# Reading a nanobody's interface with a bacterial integrase

A tryptophan stands out among the strand residues that form this site on an integrase from Pseudomonadaceae. The binder is a nanobody, and every structure and binding effect described here is predicted by computation rather than measured in a laboratory.

Target, possibly a single domain: MREALGLTPAIAVAPKQKPRSRATYTLVELSVRKKTGGAPFRFQHRSSSISKLTAQLEAEKAARKKGLDVWVVLDIQQISE

Starting binder: QVQLVETGGGSVQAGDSLTLSCAASERNSRINVMGWYRQVPGKEREPVAALSLTYLRINYADSVEGRFTISRDNAKNTMYLRMSSLKPEDTAVYYCAAYVRLSPRAFYLYWGQGTQVTVSS

Modelled complex:
């Protein structure tokens, strides 16, 4: 059963932005947590790199810059518009 | 829709071993990550172990590394957590969790109901 609170608490990215340009990018999804511990949560990063490894390293660096510890890589998808 | 059912919890003494099982019922094999979390009353769930099925990688929390082993039997769609050298500090409700991609835009976290592990001195 999904976490029962309707939709996932992760991260409905607000559509107020919408997509300005259509492009190819790599979406990295991580499970992260605060350095003080606690429950992990989802962290997303879009990379312009077509290399999954480069995109993963970028995403991990972005999470660490926000003071978050990376628990596990959840998925890496290459998206074309 | 994925349902996760944990079994194997119980009461044991410090130093004992216990193996938890998590059976996943799913019509679609797009589970990307499975893992174990635990929760002590009054505290948030914390990660214990994770198995990336996409990258075949395993991660353990520092507090359990060397004592706990996560594994999976693909034929039975069942994940295991073998816990050895148990300590009173390992007392918690243990939850199985799975990240499942149902479509490019539908990527969900599913939880089991939890199983109690109690370790006495």
């Amino acid at each position: 059963m999904r976490e029962a609170l309707g939709l996932t608490p992760a991260i409905a990215v607000a559509p107020k932005q919408k997509p300005r340009s259509r492009a190819t990018y790599t979406l990295v999804e991580l499970s992260v947590r605060k350095k003080t511990g606690g429950a992990p949560f989802r962290f997303q990063h879009r990379s312009s790199s077509i290399s999954k490894l480069t995109a993963q390293l970028e995403a991990e660096k972005a999470a660490r810059k926000k003071g978050l510890d990376v628990w596990v890589v959840l998925d890496i998808q290459q998206i074309s518009e | 829709q994925v349902q996760l059912v944990e079994t194997g919890g119980g009461s044991v003494q410090a130093g004992d071993s216990l193996t938890l099982s998590c059976a996943a019922s799913e019509r679609n094999s797009r589970i990307n990550v499975m893992g174990w979390y635990r929760q002590v009353p009054g505290k948030e769930r914390e990660p214990v172990a994770a198995l990336s099925l996409t990258y075949l990688r395993i991660n353990y929390a520092d507090s359990v590394e060397g004592r706990f082993t996560i594994s999976r039997d693909n034929a039975k769609n069942t994940m295991y957590l073998r816990m050895s050298s148990l300590k009173p500090e390992d007392t918690a409700v243990y939850y199985c969790a799975a990240y499942v991609r149902l479509s490019p835009r539908a990527f969900y976290l599913y939880w089991g109901q939890g199983t109690q592990v109690t370790v006495s001195s």

Numbering is sequential along each chain, with no antibody scheme. The target's tryptophan, W71, meets the binder's framework and CDR2 loop, while nearby target L74 and D75 meet CDR1 and CDR3. Each variant is compared with the parent sequence, the best design so far.

## Y99E and F107T

Which word fits this variant's predicted binding: stronger or weaker? Weaker, by far.

In the parent sequence, both CDR3 rings rest on target L74, and binder F107 also meets target E29 and D75. The variant cannot be placed reliably. Losing hydrophobic cover may be responsible, though the edits' effects cannot be separated.

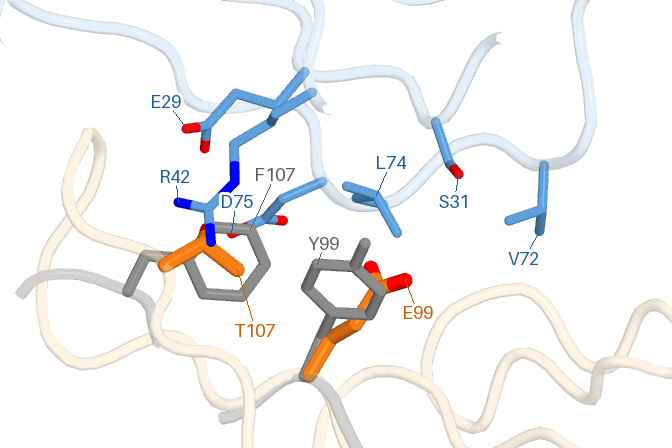
Y99E and F107T are laid onto the earlier pose near target R42 and L74, with old side chains gray, new ones orange and target residues blue. In every panel, a dashed line is a polar contact in that particular model; the text goes by what most predictions agree on, which may be fewer bonds.

## F107Y and Y108F

How do these edits affect the computed favourability of binding? It drops sharply.

The binder shifts, and its Y107 lies against target R42, losing phenylalanine's contacts with target E29, L74 and D75 and the backbone hydrogen bond to R42. Neighbouring position 108 loses a marginal contact with R42. The added hydroxyl may suit position 107 poorly, but neither edit is tested alone.

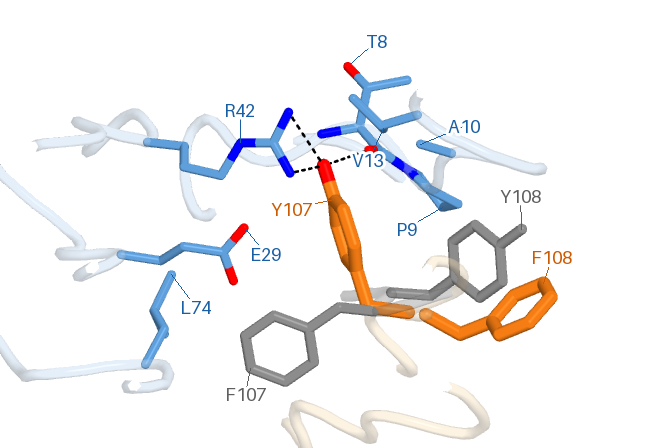
F107Y and Y108F are shown with target E29, R42 and L74.

## P104R and F107L

Is this variant a weaker or stronger partner for the target? Stronger, the prediction says, and both edits carry forward.

In a shifted pose, binder L107 keeps the contact with target L74 and the backbone hydrogen bond to R42, but leaves E29 and D75. Where binder P104 only grazed target Q77, R104 bonds to it through the backbone and leans on target I79. Either CDR3 edit could supply the gain.

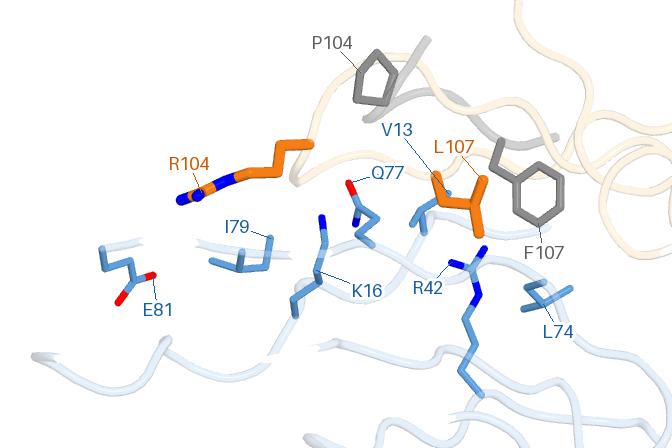
P104R and F107L appear with target R42, L74, Q77 and I79.

## R104I and L109I

With a budget only for predicted improvements, does this variant qualify? It doesn't; computed binding is flat.

Binder I104 reproduces arginine's backbone bond to target Q77 and its contact with I79, suggesting that the charge is dispensable. Binder position 109 brushes target R42 either way. Neither edit is kept.

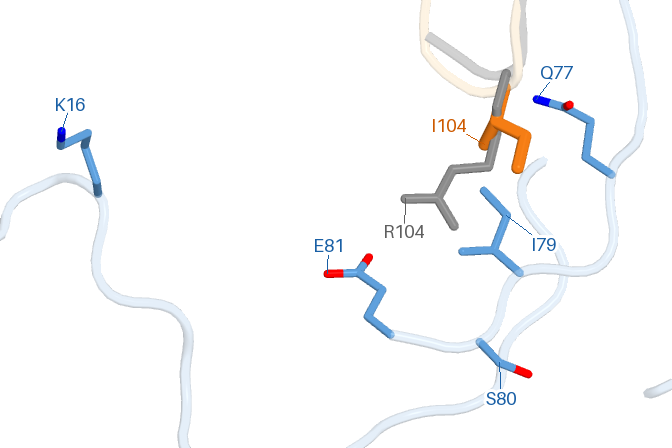
R104I is shown beside target Q77 and I79.

## R101H

Does R101H give better predicted affinity than the parent sequence has? No, poorer.

R101 in CDR3 forms salt bridges with target E29 and D75. Histidine, shorter and mostly neutral, touches and hydrogen-bonds to D75 alone, so lost charge pairing is a likely cost. The pose also moves, and binder R104 leaves target I79.

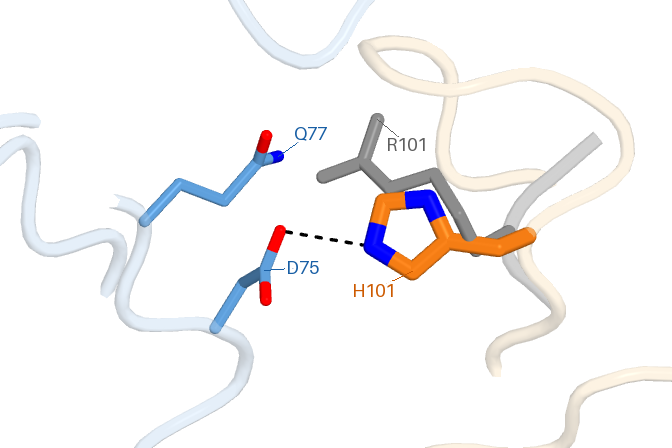
R101H appears near target D75 and Q77, with the old binder laid onto the new pose.

## Y99D

Is Y99D likely to strengthen binding? No, it is predicted to weaken it greatly.

Binder Y99 lies against target R42 and L74; with aspartate, no dependable pose emerges. Despite the nearby positive charge, a short acid apparently cannot replace a broad ring against leucine.

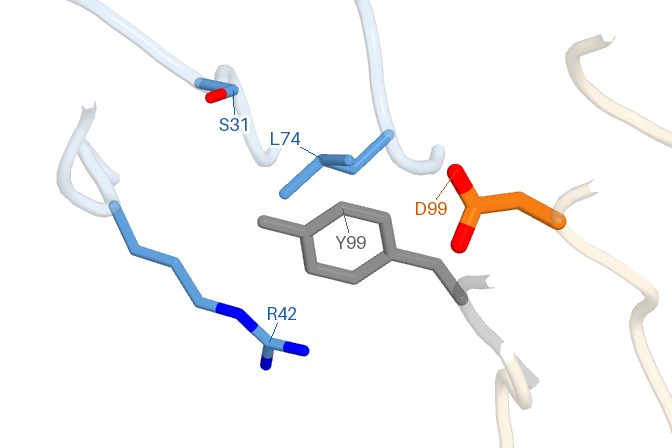
Y99D is shown with target S31, R42 and L74.

## R57K and R101G

Stronger or weaker: which describes this variant's modelled binding? Much weaker.

Glycine at binder position 101 erases the salt bridges to target E29 and D75. In CDR2, R57 only skims target Q56, E60 and V73, and K57 makes no lasting contact. Given R101H, position 101 is the likelier cause.

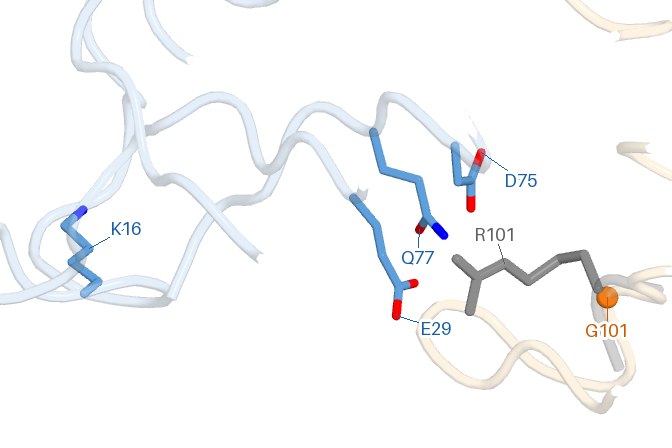
R101G is shown with target E29, D75 and Q77.

## V33L

What does V33L do to the computed favourability of binding? It goes down.

V33 in CDR1 nestles against target V72 and L74. Leucine retains only V72, and binder Y99 loses target R42. Both side chains are hydrophobic, so shape probably matters here.

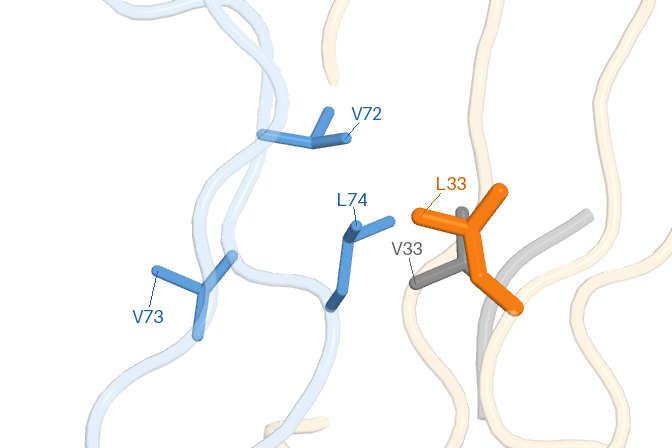
V33L appears beside target V72, V73 and L74.

## L107W

Does L107W make a weaker or stronger partner? Far weaker, by prediction.

Binder L107 touches target L74 while its backbone bonds to target R42. The tryptophan variant finds no convincing placement, perhaps because its double ring is too bulky.

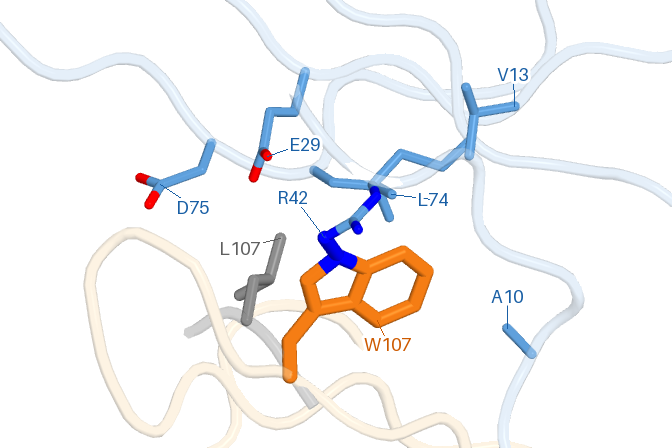
L107W is shown among target E29, R42, L74 and D75.

## N32T and R104I

If only improvements earn a place, does this variant get one? It does; predicted binding rises, and both edits join the parent sequence.

In CDR1, T32 keeps asparagine's hydrogen bond to the target L74 backbone and rests against D75 instead of bonding to it. Binder I104 preserves its predecessor's contacts, while binder R101 gains target Q77. R104I was neutral alongside L109I, which points toward N32T without isolating it.

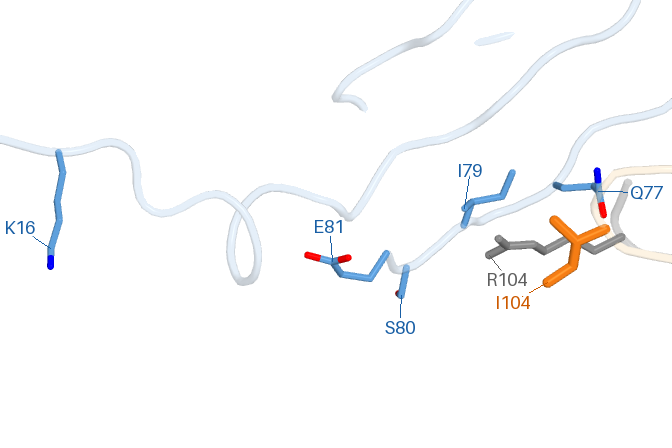
R104I appears with target K16, Q77 and I79.

## Y55R and Y108L

Does this variant beat the parent sequence in predicted affinity? No, they are about equal, and the parent stays.

Y55 in CDR2 contacts target V73, D75 and I76 and bonds to the I76 backbone. Arginine still touches V73 and I76 but bonds to target Q56, possibly an even trade. Binder R101 loses target Q77, and binder position 108 remains peripheral.

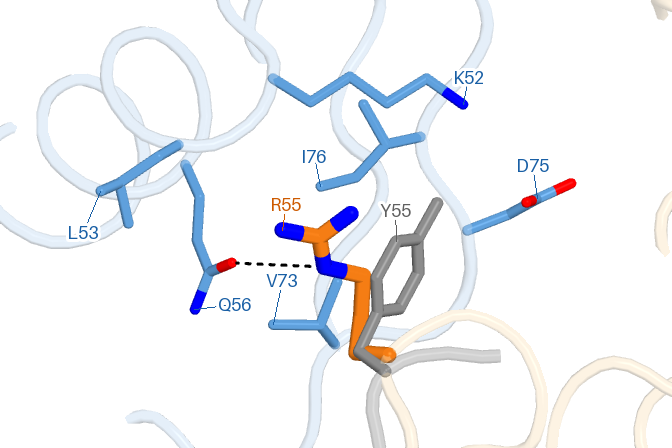
Y55R is shown with target Q56, V73 and I76.

## R57V

Should R57V be expected to strengthen binding? No, it is probably neutral, and it is not kept.

Binder R57 now forms a salt bridge with target E60, whereas valine makes no stable contact. That charge pair seems to contribute little.

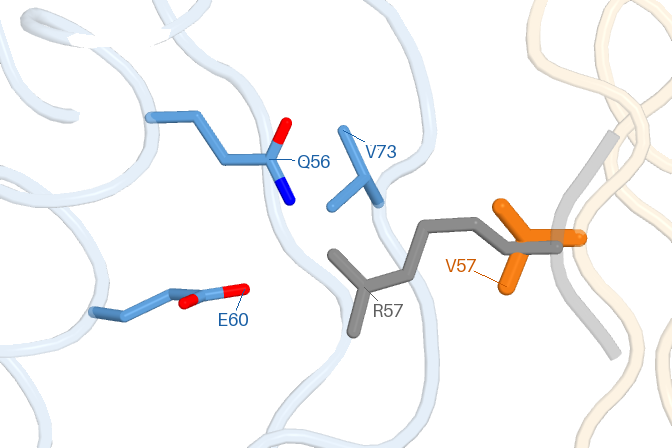
R57V appears near target Q56, E60 and V73.

## A50L and Y55Q

Is stronger or weaker the word for this variant's predicted binding? Weaker.

In CDR2, L50 still meets target W71 and V72, while Q55 retains only target V73. The binder shifts: its S52 gains a bond to the V73 backbone, but its V33 and P47 lose target V72 and R33, respectively. Extra bulk at 50 may displace them, though either edit could contribute.

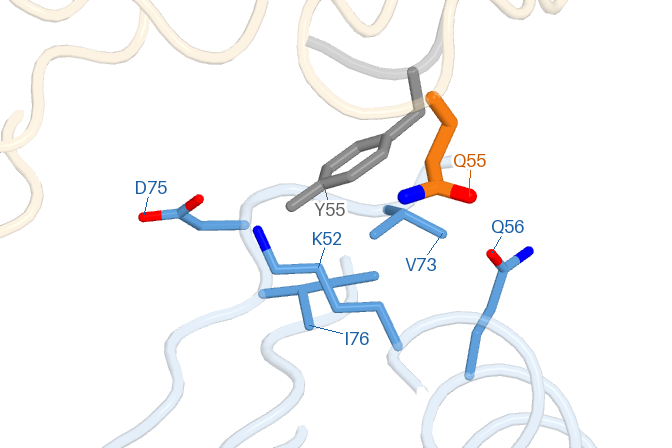
Y55Q is shown with target V73, D75 and I76.

## A50W and Y55M

How does the computed favourability of binding respond to these edits? It falls steeply.

Binder W50 keeps alanine's contacts and bonds to the target W71 backbone. Binder M55 meets target Q56, V73 and I76, and binder T54 gains a bond to target D75. However, framework P47 loses target R33 and P40, and framework N59 loses its bond to W71. Crowding at 50 is again plausible but unproven.

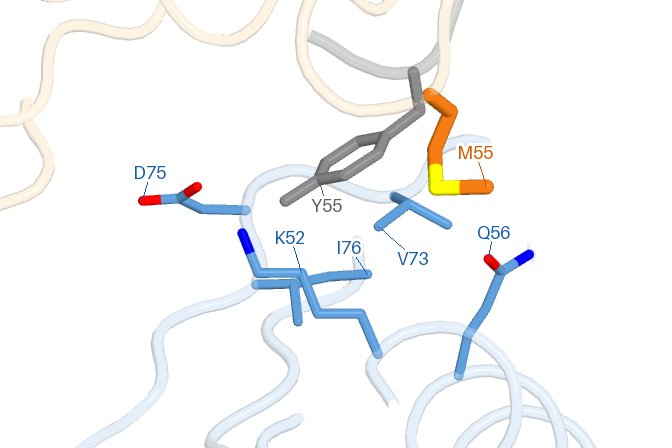
Y55M appears with target Q56, V73 and I76.

## Y55I

Does Y55I improve on the parent sequence's predicted affinity? Yes, and it carries forward.

Binder I55 touches only target V73, and binder N59 loses its bond to target W71. In exchange, binder S52 bonds to the V73 backbone, and binder T54 touches and bonds to target D75. The smaller side chain may let its CDR2 neighbours settle against the strand.

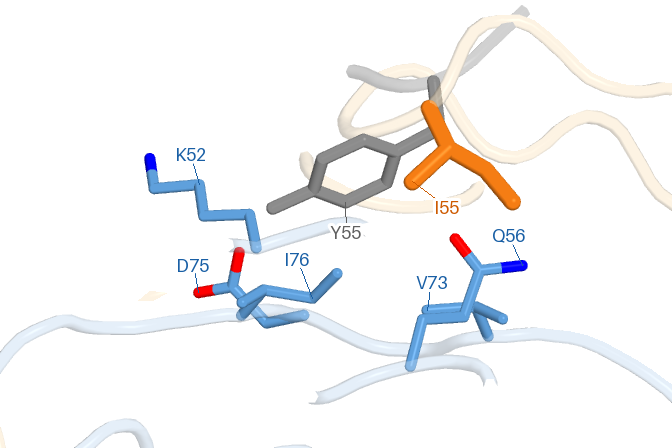
Y55I is shown beside target V73, D75 and I76.

## R30Y

Is R30Y likely to tighten binding? No, the prediction is about neutral, so R30 stays.

Tyrosine gives up this CDR1 arginine's salt bridge to target D75 without a steady replacement, and binder I104 loses target I79. The contacts do not explain why these losses cost so little.

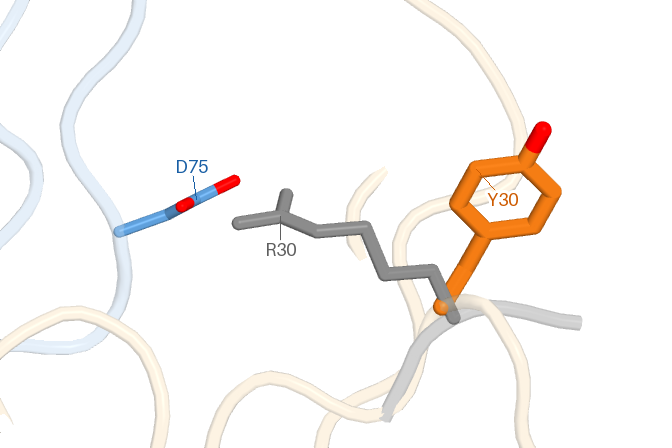
R30Y appears with target D75.

## The design with N32T, Y55I, P104I and F107L

The best design overall has a confidently modelled interface and is predicted to bind far better than the start.

Its sequence: QVQLVETGGGSVQAGDSLTLSCAASERNSRITVMGWYRQVPGKEREPVAALSLTILRINYADSVEGRFTISRDNAKNTMYLRMSSLKPEDTAVYYCAAYVRLSIRALYLYWGQGTQVTVSS

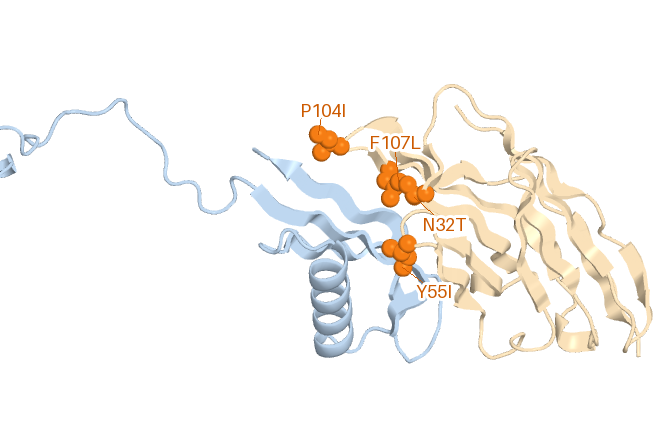
The whole complex shows the target in pale blue and the binder in pale orange, with side chains that differ from the start as orange spheres.

## What this target wants from a binder

The predictions favor a closely fitted hydrophobic surface over target V72 and L74, built from binder valine at 33, tyrosine at 99 and leucine at 107. Beside it, they favor arginine at 101, long enough to pair with both target E29 and D75.

Along the target strand, the favored binder uses small polar residues, T32, S52 and T54, for hydrogen bonds, with isoleucines at 55 and 104 against target V73 and I79. A small A50 sits with framework P47 and N59 against target W71. The salt bridges from binder positions 30 and 57 appear optional.

The predictions disfavor an acid at binder position 99, histidine or glycine at 101, leucine at 33 and tryptophan at 107. Paired edits also cast doubt on tyrosine at 107 and bulky residues at 50.